Q: What chemical problem does this site pose? The target is a Dothideomycetes member of the family of membrane-associated proteins in eicosanoid and glutathione metabolism, and the design is an 88-residue minibinder.

Target sequence: MSTGALTSALLPKDYGYVIISAAASFGLGMWHAYRIVPFRKRAGVKYPRYYAENSDITNAESAEKKQALYLYNCAQRAHGNWMENHPPFVIALLVAGLRYPIASTALAVGWMVFRTLYAVGYTRSDKTDGKGRLIGTPASFLQLGLYGLMAWTGYTMVR

Starting binder: SELKELFGVEDDEDLEFALGMALFIALIYILSKMAKSDSEEIREMIKDFIELLASYPKISDDEFAKALKEFFDKYDLSDIFEKFLKNN

Co-folded model of the target and the binder:
């Protein structure tokens, strides 16, 4: 076995796209965090508070203030949902990419598109109860696709 | 509403889900085309799709659904979209 054949068996030539996708996903994570800043400012929620409390919303002096507090909580919850889902996504991407670099990259790109729509939909001012986030539901199916590829990759290694 | 009737849904929660699934169909189609070729038409389709996505926070659901339908009509995706709606 040549050295080139062994190296190819360890990392496929297209694994660079998997790495770039993972890096881009960390950039998207930063976007989720930084997009909260204007929502916090409009809502008037001071550090170190994480969420506006129900009493803040109930006691708000105007409808505009209630809306700003609501949207702030939506932005925070969108970031929280991102943080819950990003680690398993990255792990699944890096593992599935060992065998399926192109398919895993396509799933990751789609995932990032619908995660972005999830966050943007969550903070639409014309929606209640965070209903706009549902435009991002396909991210869940894409994430499951990565899990399936990861599981199959492991299976093919031990069968 | 007219939009809800067009998409065959009864409430806003189902509408947002349906819009997401329609966008998902469009994305799958674009990715499959990219895998087969790299043409000026495909690049224009991607540009139009990105512009469609960027419009989502700027316009109402009615306007967005209309823009999405126009995208499907322009690229002959309407048969696929209609089939998906009937099977769901």
């Amino acid at each position: 076995m040549s050295t080139g054949a062994l190296t190819s068996a360890l990392l496929p030539k297209d694994y660079g796209y998997v790495i770039i996708s993972a890096a881009a996903s960390f950039g998207l994570g930063m976007w989720h965090a930084y997009r909260i800043v204007p929502f916090r400012k409009r809502a008037g929620v001071k550090y170190p508070r994480y969420y506006a409390e129900n009493s803040d919303i109930t006691n708000a002096e105007s409808a505009e203030k209630k809306q700003a507090l609501y949207l702030y909580n939506c932005a925070q919850r969108a970031h929280g949902n991102w943080m819950e889902n990003h680690p398993p996504f990255v792990i699944a991407l890096l593992v599935a990419g060992l065998r399926y670099p192109i398919a895993s990259t396509a799933l990751a790109v789609g995932w990032m598109v619908f995660r972005t729509l999830y966050a943007v939909g969550y903070t639409r001012s014309d929606k209640t109860d965070g209903k706009g986030r549902l435009i991002g539901t396909p991210a869940s199916f894409l994430q499951l696709g990565l899990y399936g590829l990861m599981a199959w990759t492991g299976y093919t290694m031990v069968r | 509403s007219e939009l809800k009737e067009l998409f065959g849904v009864e409430d806003d929660e189902d509408l947002e889900f349906a819009l997401g699934m329609a966008l998902f169909i469009a994305l799958i189609y674009i990715l499959s085309k990219m895998a087969k070729s790299d043409s000026e038409e495909i690049r224009e389709m991607i540009k139009d799709f990105i512009e469609l996505l960027a419009s989502y926070p700027k316009i109402s659901d009615d306007e967005f659904a209309k823009a999405l339908k126009e995208f499907f009509d322009k690229y002959d995706l309407s048969d696929i979209f209609e089939k998906f709606l009937k099977n769901n």

A: The binder has to match two kinds of surface. The target's helices display greasy side chains, including Phe114, Leu117, Ile135 and Phe141, while a neighbouring loop carries the charged Arg124, Asp126 and Lys127. Every structure and outcome here is a computed prediction, with no experimental measurement behind it. Each mutant is compared with its parent, the best design up to that point.

Q: What happens with Glu16Tyr and Leu23Asn, both in the binder's second helix?

A: Predicted affinity decreases sharply, and the mutant cannot be placed reliably on the target. In the parent, Glu16 forms a salt bridge with target Lys127, and Leu23 rests against target Phe114 and Ile135. Losing either the charge pair or the hydrophobic contact could be responsible.

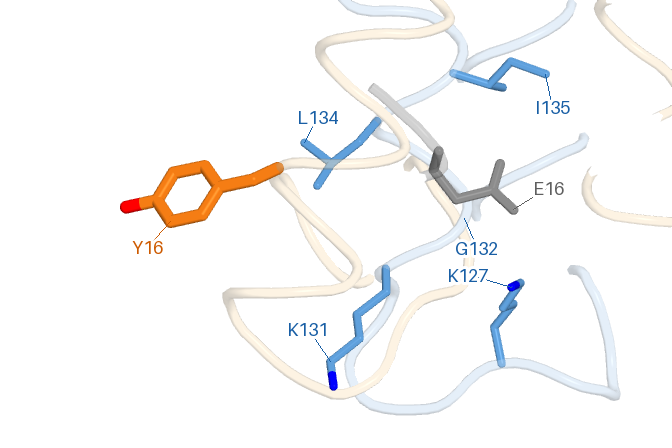
Glu16Tyr near target Lys127, Gly132 and Leu134, with the mutant laid onto the parent's pose, the old side chain gray, the new one orange and target residues blue. These views use one predicted model apiece and draw its polar contacts as dashes; the description keeps to bonds found in a majority of the models.

Q: And Leu23Ala with Leu53Glu?

A: This mutant is expected to be a much weaker binder, again with no dependable bound arrangement. Alanine shortens the side chain facing target Phe114 and Ile135, while glutamate puts a charge where Leu53, in the third helix, meets target Leu117. Both plausibly spoil hydrophobic packing.

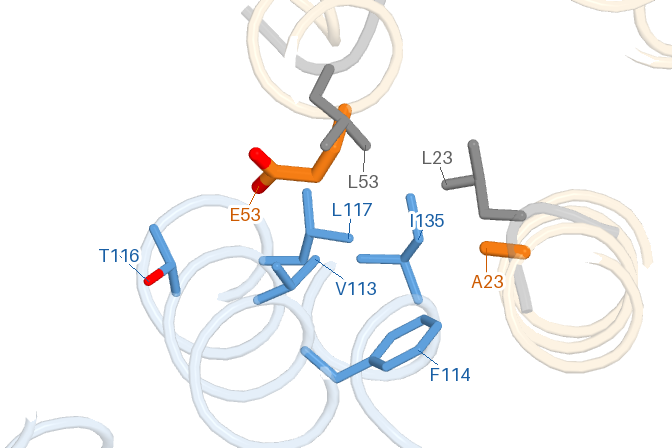
Leu53Glu and Leu23Ala with target Val113, Phe114, Leu117 and Ile135.

Q: What does Asp61Ser do in the fourth helix?

A: Predicted affinity increases, and this mutant becomes the parent. Asp61 forms salt bridges with target Arg124 and Lys127, whereas serine makes a backbone hydrogen bond with target Asp126. A small neutral residue may sit more comfortably beside that acidic side chain, outweighing the lost charge pairs.

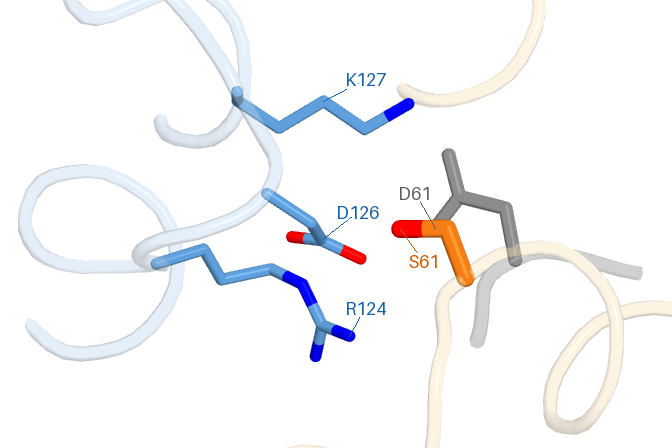
Asp61Ser beside target Arg124, Asp126 and Lys127.

Q: How about Phe24Tyr with Leu31Pro, in the second helix?

A: There is a large decrease in predicted affinity. Tyrosine keeps the ring's contacts with target Phe114, Pro138 and Leu142 but loses Phe141, and proline gives up a faint contact with target Ala106. Binder Ser61 also switches its hydrogen bonding from Asp126 to Lys127. A hydroxyl in a greasy patch may be costly, as may a proline that disrupts the helix.

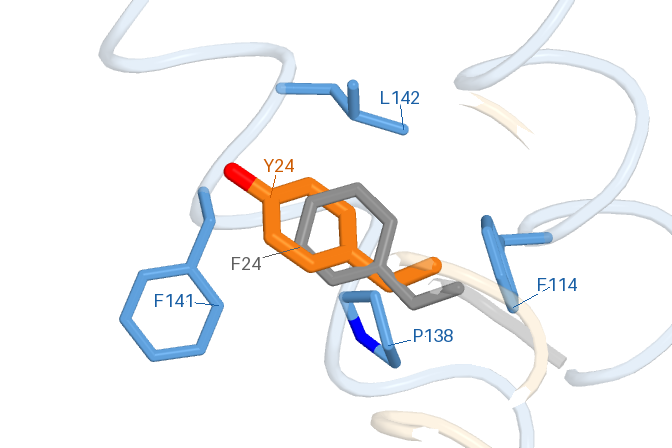
Phe24Tyr among target Phe114, Pro138, Phe141 and Leu142.

Q: What comes of Leu23Asp with Leu27Phe?

A: A far weaker binder is expected, and its position on the target is uncertain. The parent's Leu27 only grazes target Gly110 and Phe114. Placing aspartate's charge against target Phe114 and Ile135 seems the likelier problem, although this pair cannot separate the two replacements.

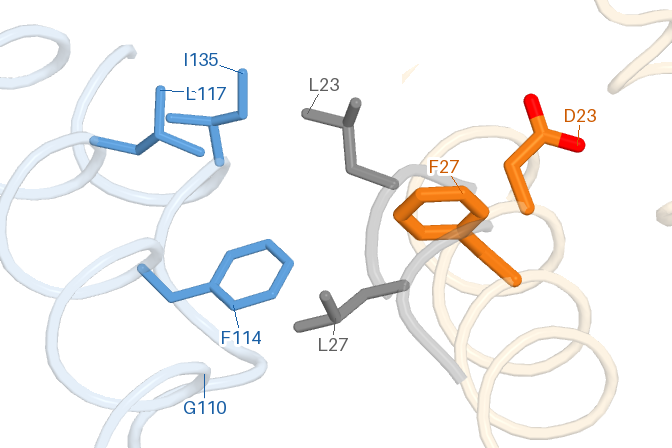
Leu27Phe and Leu23Asp, laid onto the parent's pose, with target Gly110, Phe114, Leu117 and Ile135.

Q: How do Tyr56His and Ser61Val fare?

A: Predicted affinity decreases. Tyr56, in the third helix, lies against target Leu117, Val120, Gly121, Arg124 and Ile135. Histidine loses Gly121 but retains the rest, including a backbone hydrogen bond with Arg124. Valine keeps the backbone bond with target Asp126 and touches Lys127, while binder Phe64 reaches target Ile135. The smaller, more polar ring may cover this surface less well, but valine could share the blame.

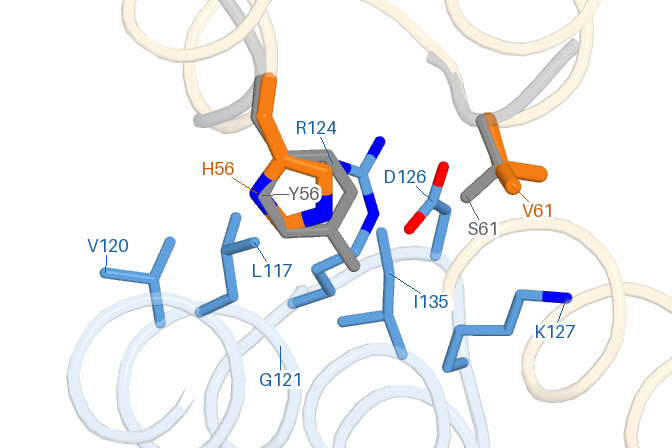
Tyr56His and Ser61Val with target Leu117, Val120, Gly121, Arg124, Asp126 and Lys127.

Q: What about Glu16Asp with Leu27Phe?

A: This mutant is expected to be a stronger binder, and both replacements join Ser61 in the new parent. Aspartate preserves the salt bridge with target Lys127 and the contacts with Gly132 and Leu134. Phe27 settles against target Gly110, and Ser61 gains a hydrogen bond to target Asp126. Glycine's lack of a side chain may leave room for the ring, though either replacement could supply the gain. Phe27's presence here also points to Asp23 as the trouble in the earlier pair.

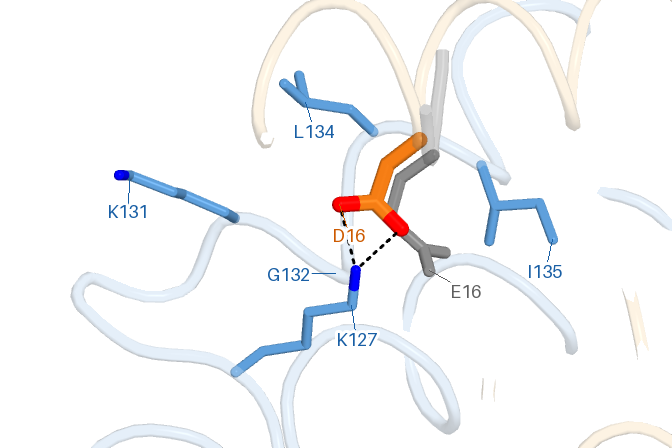
Glu16Asp near target Lys127, Gly132 and Leu134.

Q: Does Pro57Asp, in the third helix, change anything?

A: Predicted affinity stays about the same, so the parent is kept. Proline and aspartate both only brush target Val120 and Arg124, and the new acid forms no salt bridge with that arginine.

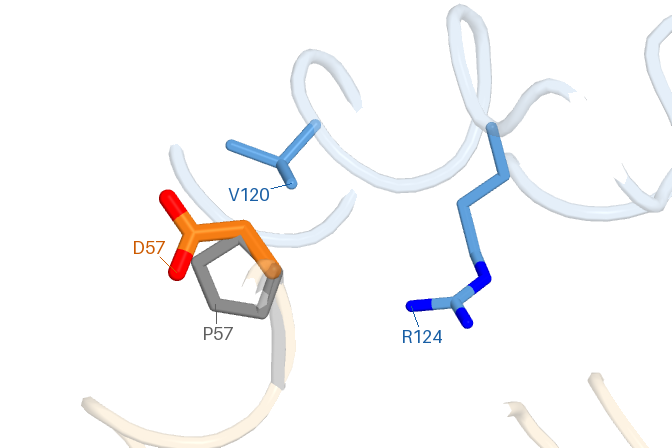
Pro57Asp beside target Val120 and Arg124.

Q: And Asp76Gly, in a binder loop?

A: The mutant is expected to bind about as well as the parent. Neither residue has a lasting contact with the target, which probably explains why removing the charge matters little.

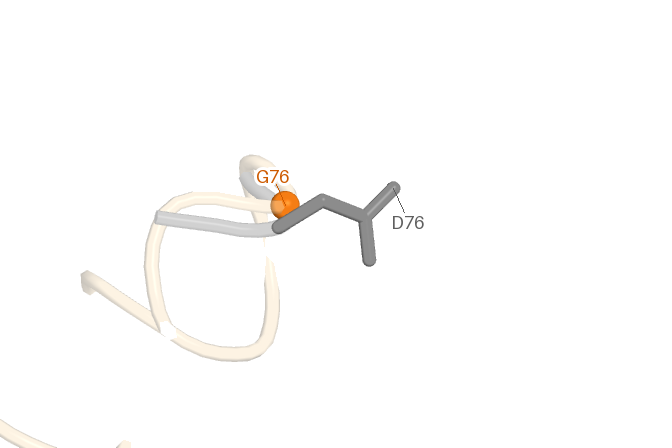
Asp76Gly, with no target residue close enough to be drawn.

Q: What is the effect of Leu31Met?

A: Predicted affinity is essentially unchanged. In this parent Leu31 sits against target Ala106, which methionine only skims. That contact appears to contribute little, since it can loosen without evident cost.

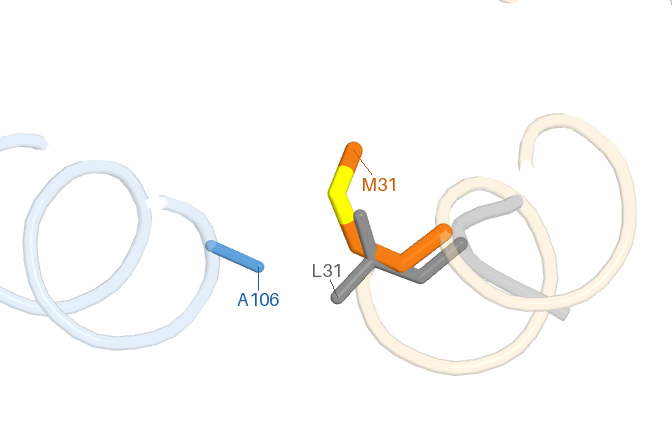
Leu31Met next to target Ala106.

Q: How does Asp16Ala with Ile28Phe turn out?

A: Predicted affinity decreases greatly. Alanine touches target Ile135 but abandons the Lys127 salt bridge and the contacts with Gly132 and Leu134. Binder Asp12 pairs with Lys127 instead, and Ser61 loses a hydrogen bond that it makes to target Arg124 in the parent. Position 28 has no persistent target contact with either side chain. This suggests that the acid at 16 helps position the second helix, though an indirect effect of Phe28 remains possible.

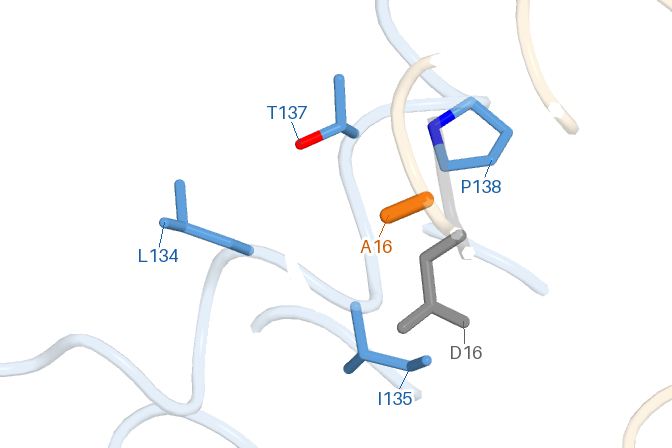
Asp16Ala, with the parent laid onto the new pose, near target Leu134, Ile135, Thr137 and Pro138.

Q: What about Leu19Met with Asp73Glu?

A: A binder of similar strength is expected. Methionine takes over leucine's contact with target Ile135, one hydrophobic side chain standing in for another. Position 73, in the fourth helix, keeps its charge and does not engage the target in either form.

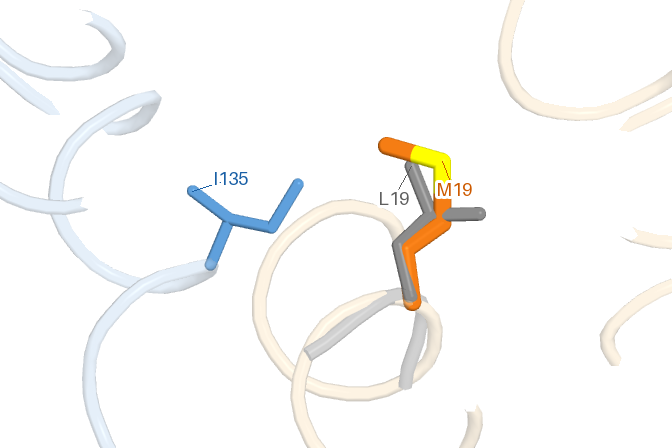
Leu19Met beside target Ile135.

Q: Lys83Asp reverses a charge in the fifth helix. What follows?

A: Predicted affinity holds roughly level. Neither side chain makes a stable contact with the target. Elsewhere, binder Pro57 settles against target Val120, without apparent benefit.

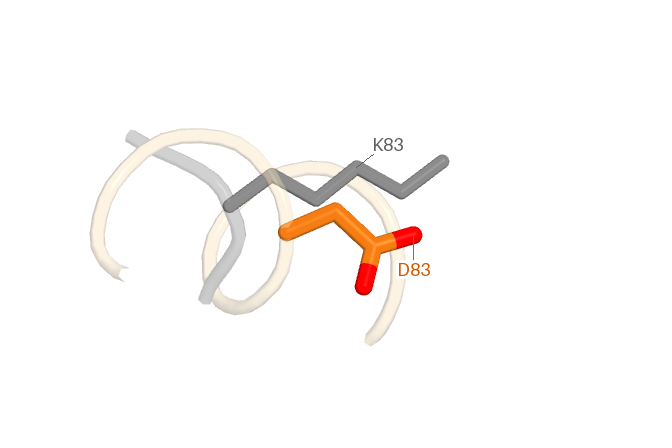
Lys83Asp, with no target residue near enough to show.

Q: And Leu31Ile together with Ile59Thr?

A: Little changes in predicted affinity. Isoleucine maintains the contact with target Ala106. Loop residue 59 keeps its backbone hydrogen bond with target Arg124, an interaction that need not depend on the binder's side chain. Ser61 exchanges its hydrogen bonds to target Arg124 and Asp126 for bonding to Lys127, so its partners seem able to vary.

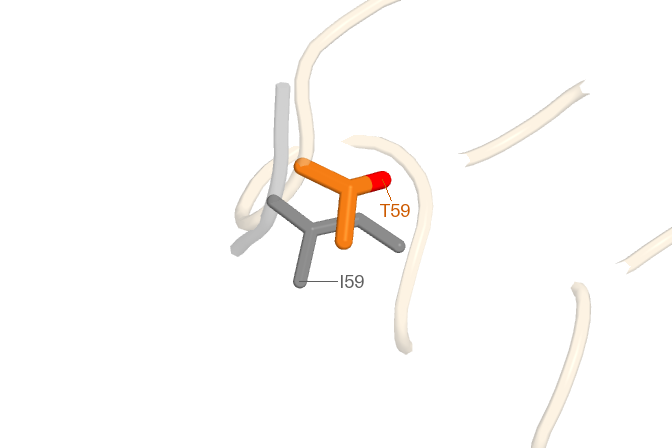
Ile59Thr, with no target residue within drawing range.

Q: What do Glu40Pro and Ser78Gly do?

A: The mutant is expected to be about as strong a binder as the parent. These positions, in the third and fifth helices, lack sustained target contacts before and after. Proline and glycine can destabilize helices, but no penalty is evident here.

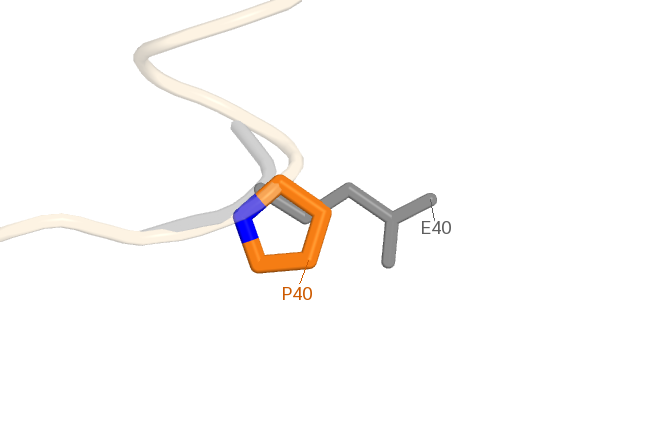
Glu40Pro, with no target residue close enough to appear.

Q: What does Leu23Asn do by itself?

A: It is expected to make a much weaker binder. Asparagine still meets target Phe114 but loses Ile135, and Ser61 loses its hydrogen bonds to target Arg124 and Asp126. Here the effect traces to position 23 alone. A polar amide probably gives up favorable interactions with water while failing to replace leucine's packing. A need for hydrophobic bulk also fits the earlier mutants carrying asparagine, alanine or aspartate there.

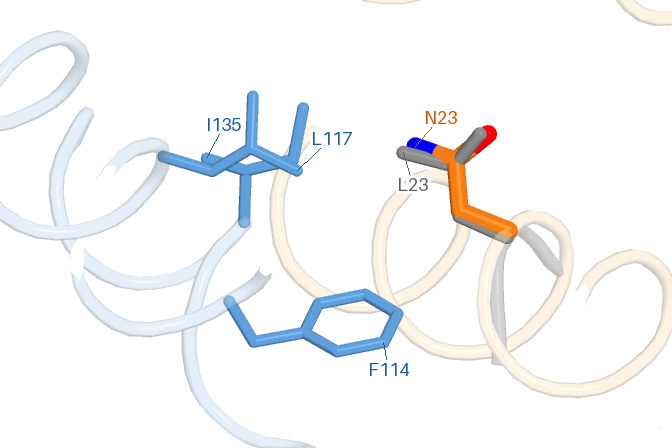
Leu23Asn with target Phe114, Leu117 and Ile135.

Q: How about Glu13Leu with Asp16Asn, in the second helix?

A: Predicted affinity decreases. Leucine loses Glu13's contacts with target Lys131 and Leu134. Asparagine keeps target Gly132 and Leu134 and adds Ile135, but no longer pairs with Lys127. Other contacts shift too: binder Asp14 reaches Leu134, Pro57 meets Val120, Leu19 leaves Ile135, and Ser61 trades Arg124 and Asp126 for Lys127. As with tyrosine and alanine at 16, the missing charge is a plausible cause, but each comes with a second replacement.

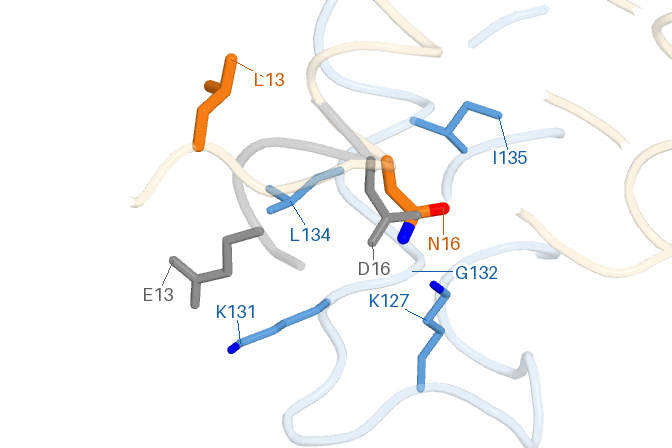
Asp16Asn and Glu13Leu near target Lys127, Lys131, Gly132, Leu134 and Ile135.

Q: And Leu19Met alone?

A: Predicted affinity is about the same as the parent's. Methionine again lies against target Ile135 as leucine does, supporting the idea that either nonpolar side chain serves here.

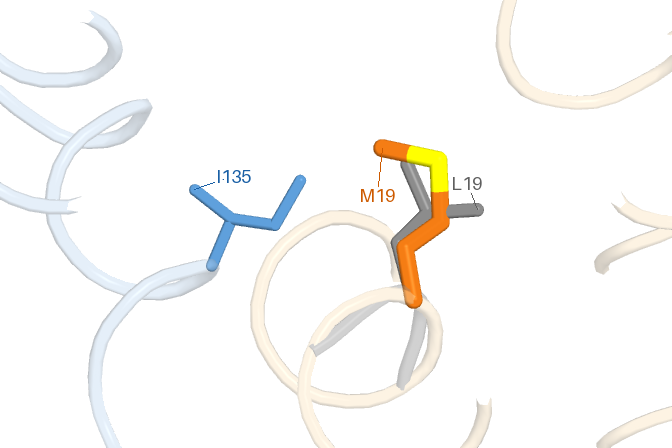
Leu19Met with target Ile135.

Q: Which design comes out best overall?

A: The one carrying Glu16Asp, Leu27Phe and Asp61Ser. It is expected to be a stronger binder than the starting design, and its interface is predicted with confidence.

Final binder: SELKELFGVEDDEDLDFALGMALFIAFIYILSKMAKSDSEEIREMIKDFIELLASYPKISSDEFAKALKEFFDKYDLSDIFEKFLKNN

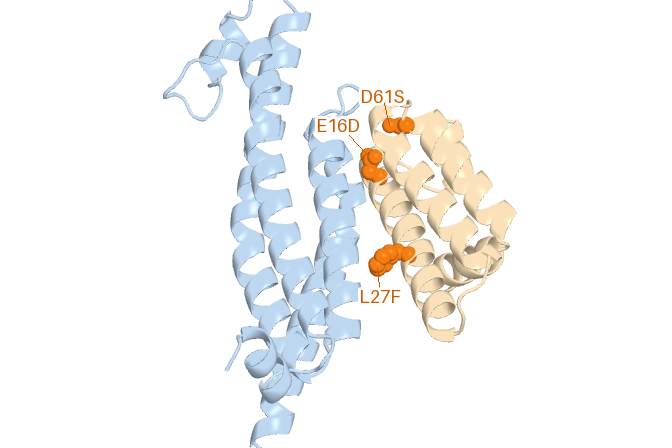
The whole final complex, with the target pale blue, the binder pale orange and the side chains that differ from the start as orange spheres.

Q: What does this target want from a binder?

A: The predictions favor a hydrophobic face on the second helix, with polar residues facing the target's charged loop. The clearest preference is for leucine at binder position 23, against target Phe114 and Ile135. Phe24, Leu53 and Tyr56 extend that surface, though the evidence for each comes from paired replacements. Phe27 over target Gly110 is favored in combination with Asp16. Position 19 accepts leucine or methionine, and position 31 accepts either of those or isoleucine.

At the loop, the predictions favor an acid at binder position 16 to pair with target Lys127, and small, neutral serine over aspartate at 61. Binder residues 56 and 59 add backbone hydrogen bonds with target Arg124.

They argue against small or polar residues at 23 and, less certainly, against removing the charge at 16, adding a hydroxyl at 24, or placing proline at 31, an acid at 53 or histidine at 56. Mutants altered only away from the interface offer no predicted gain.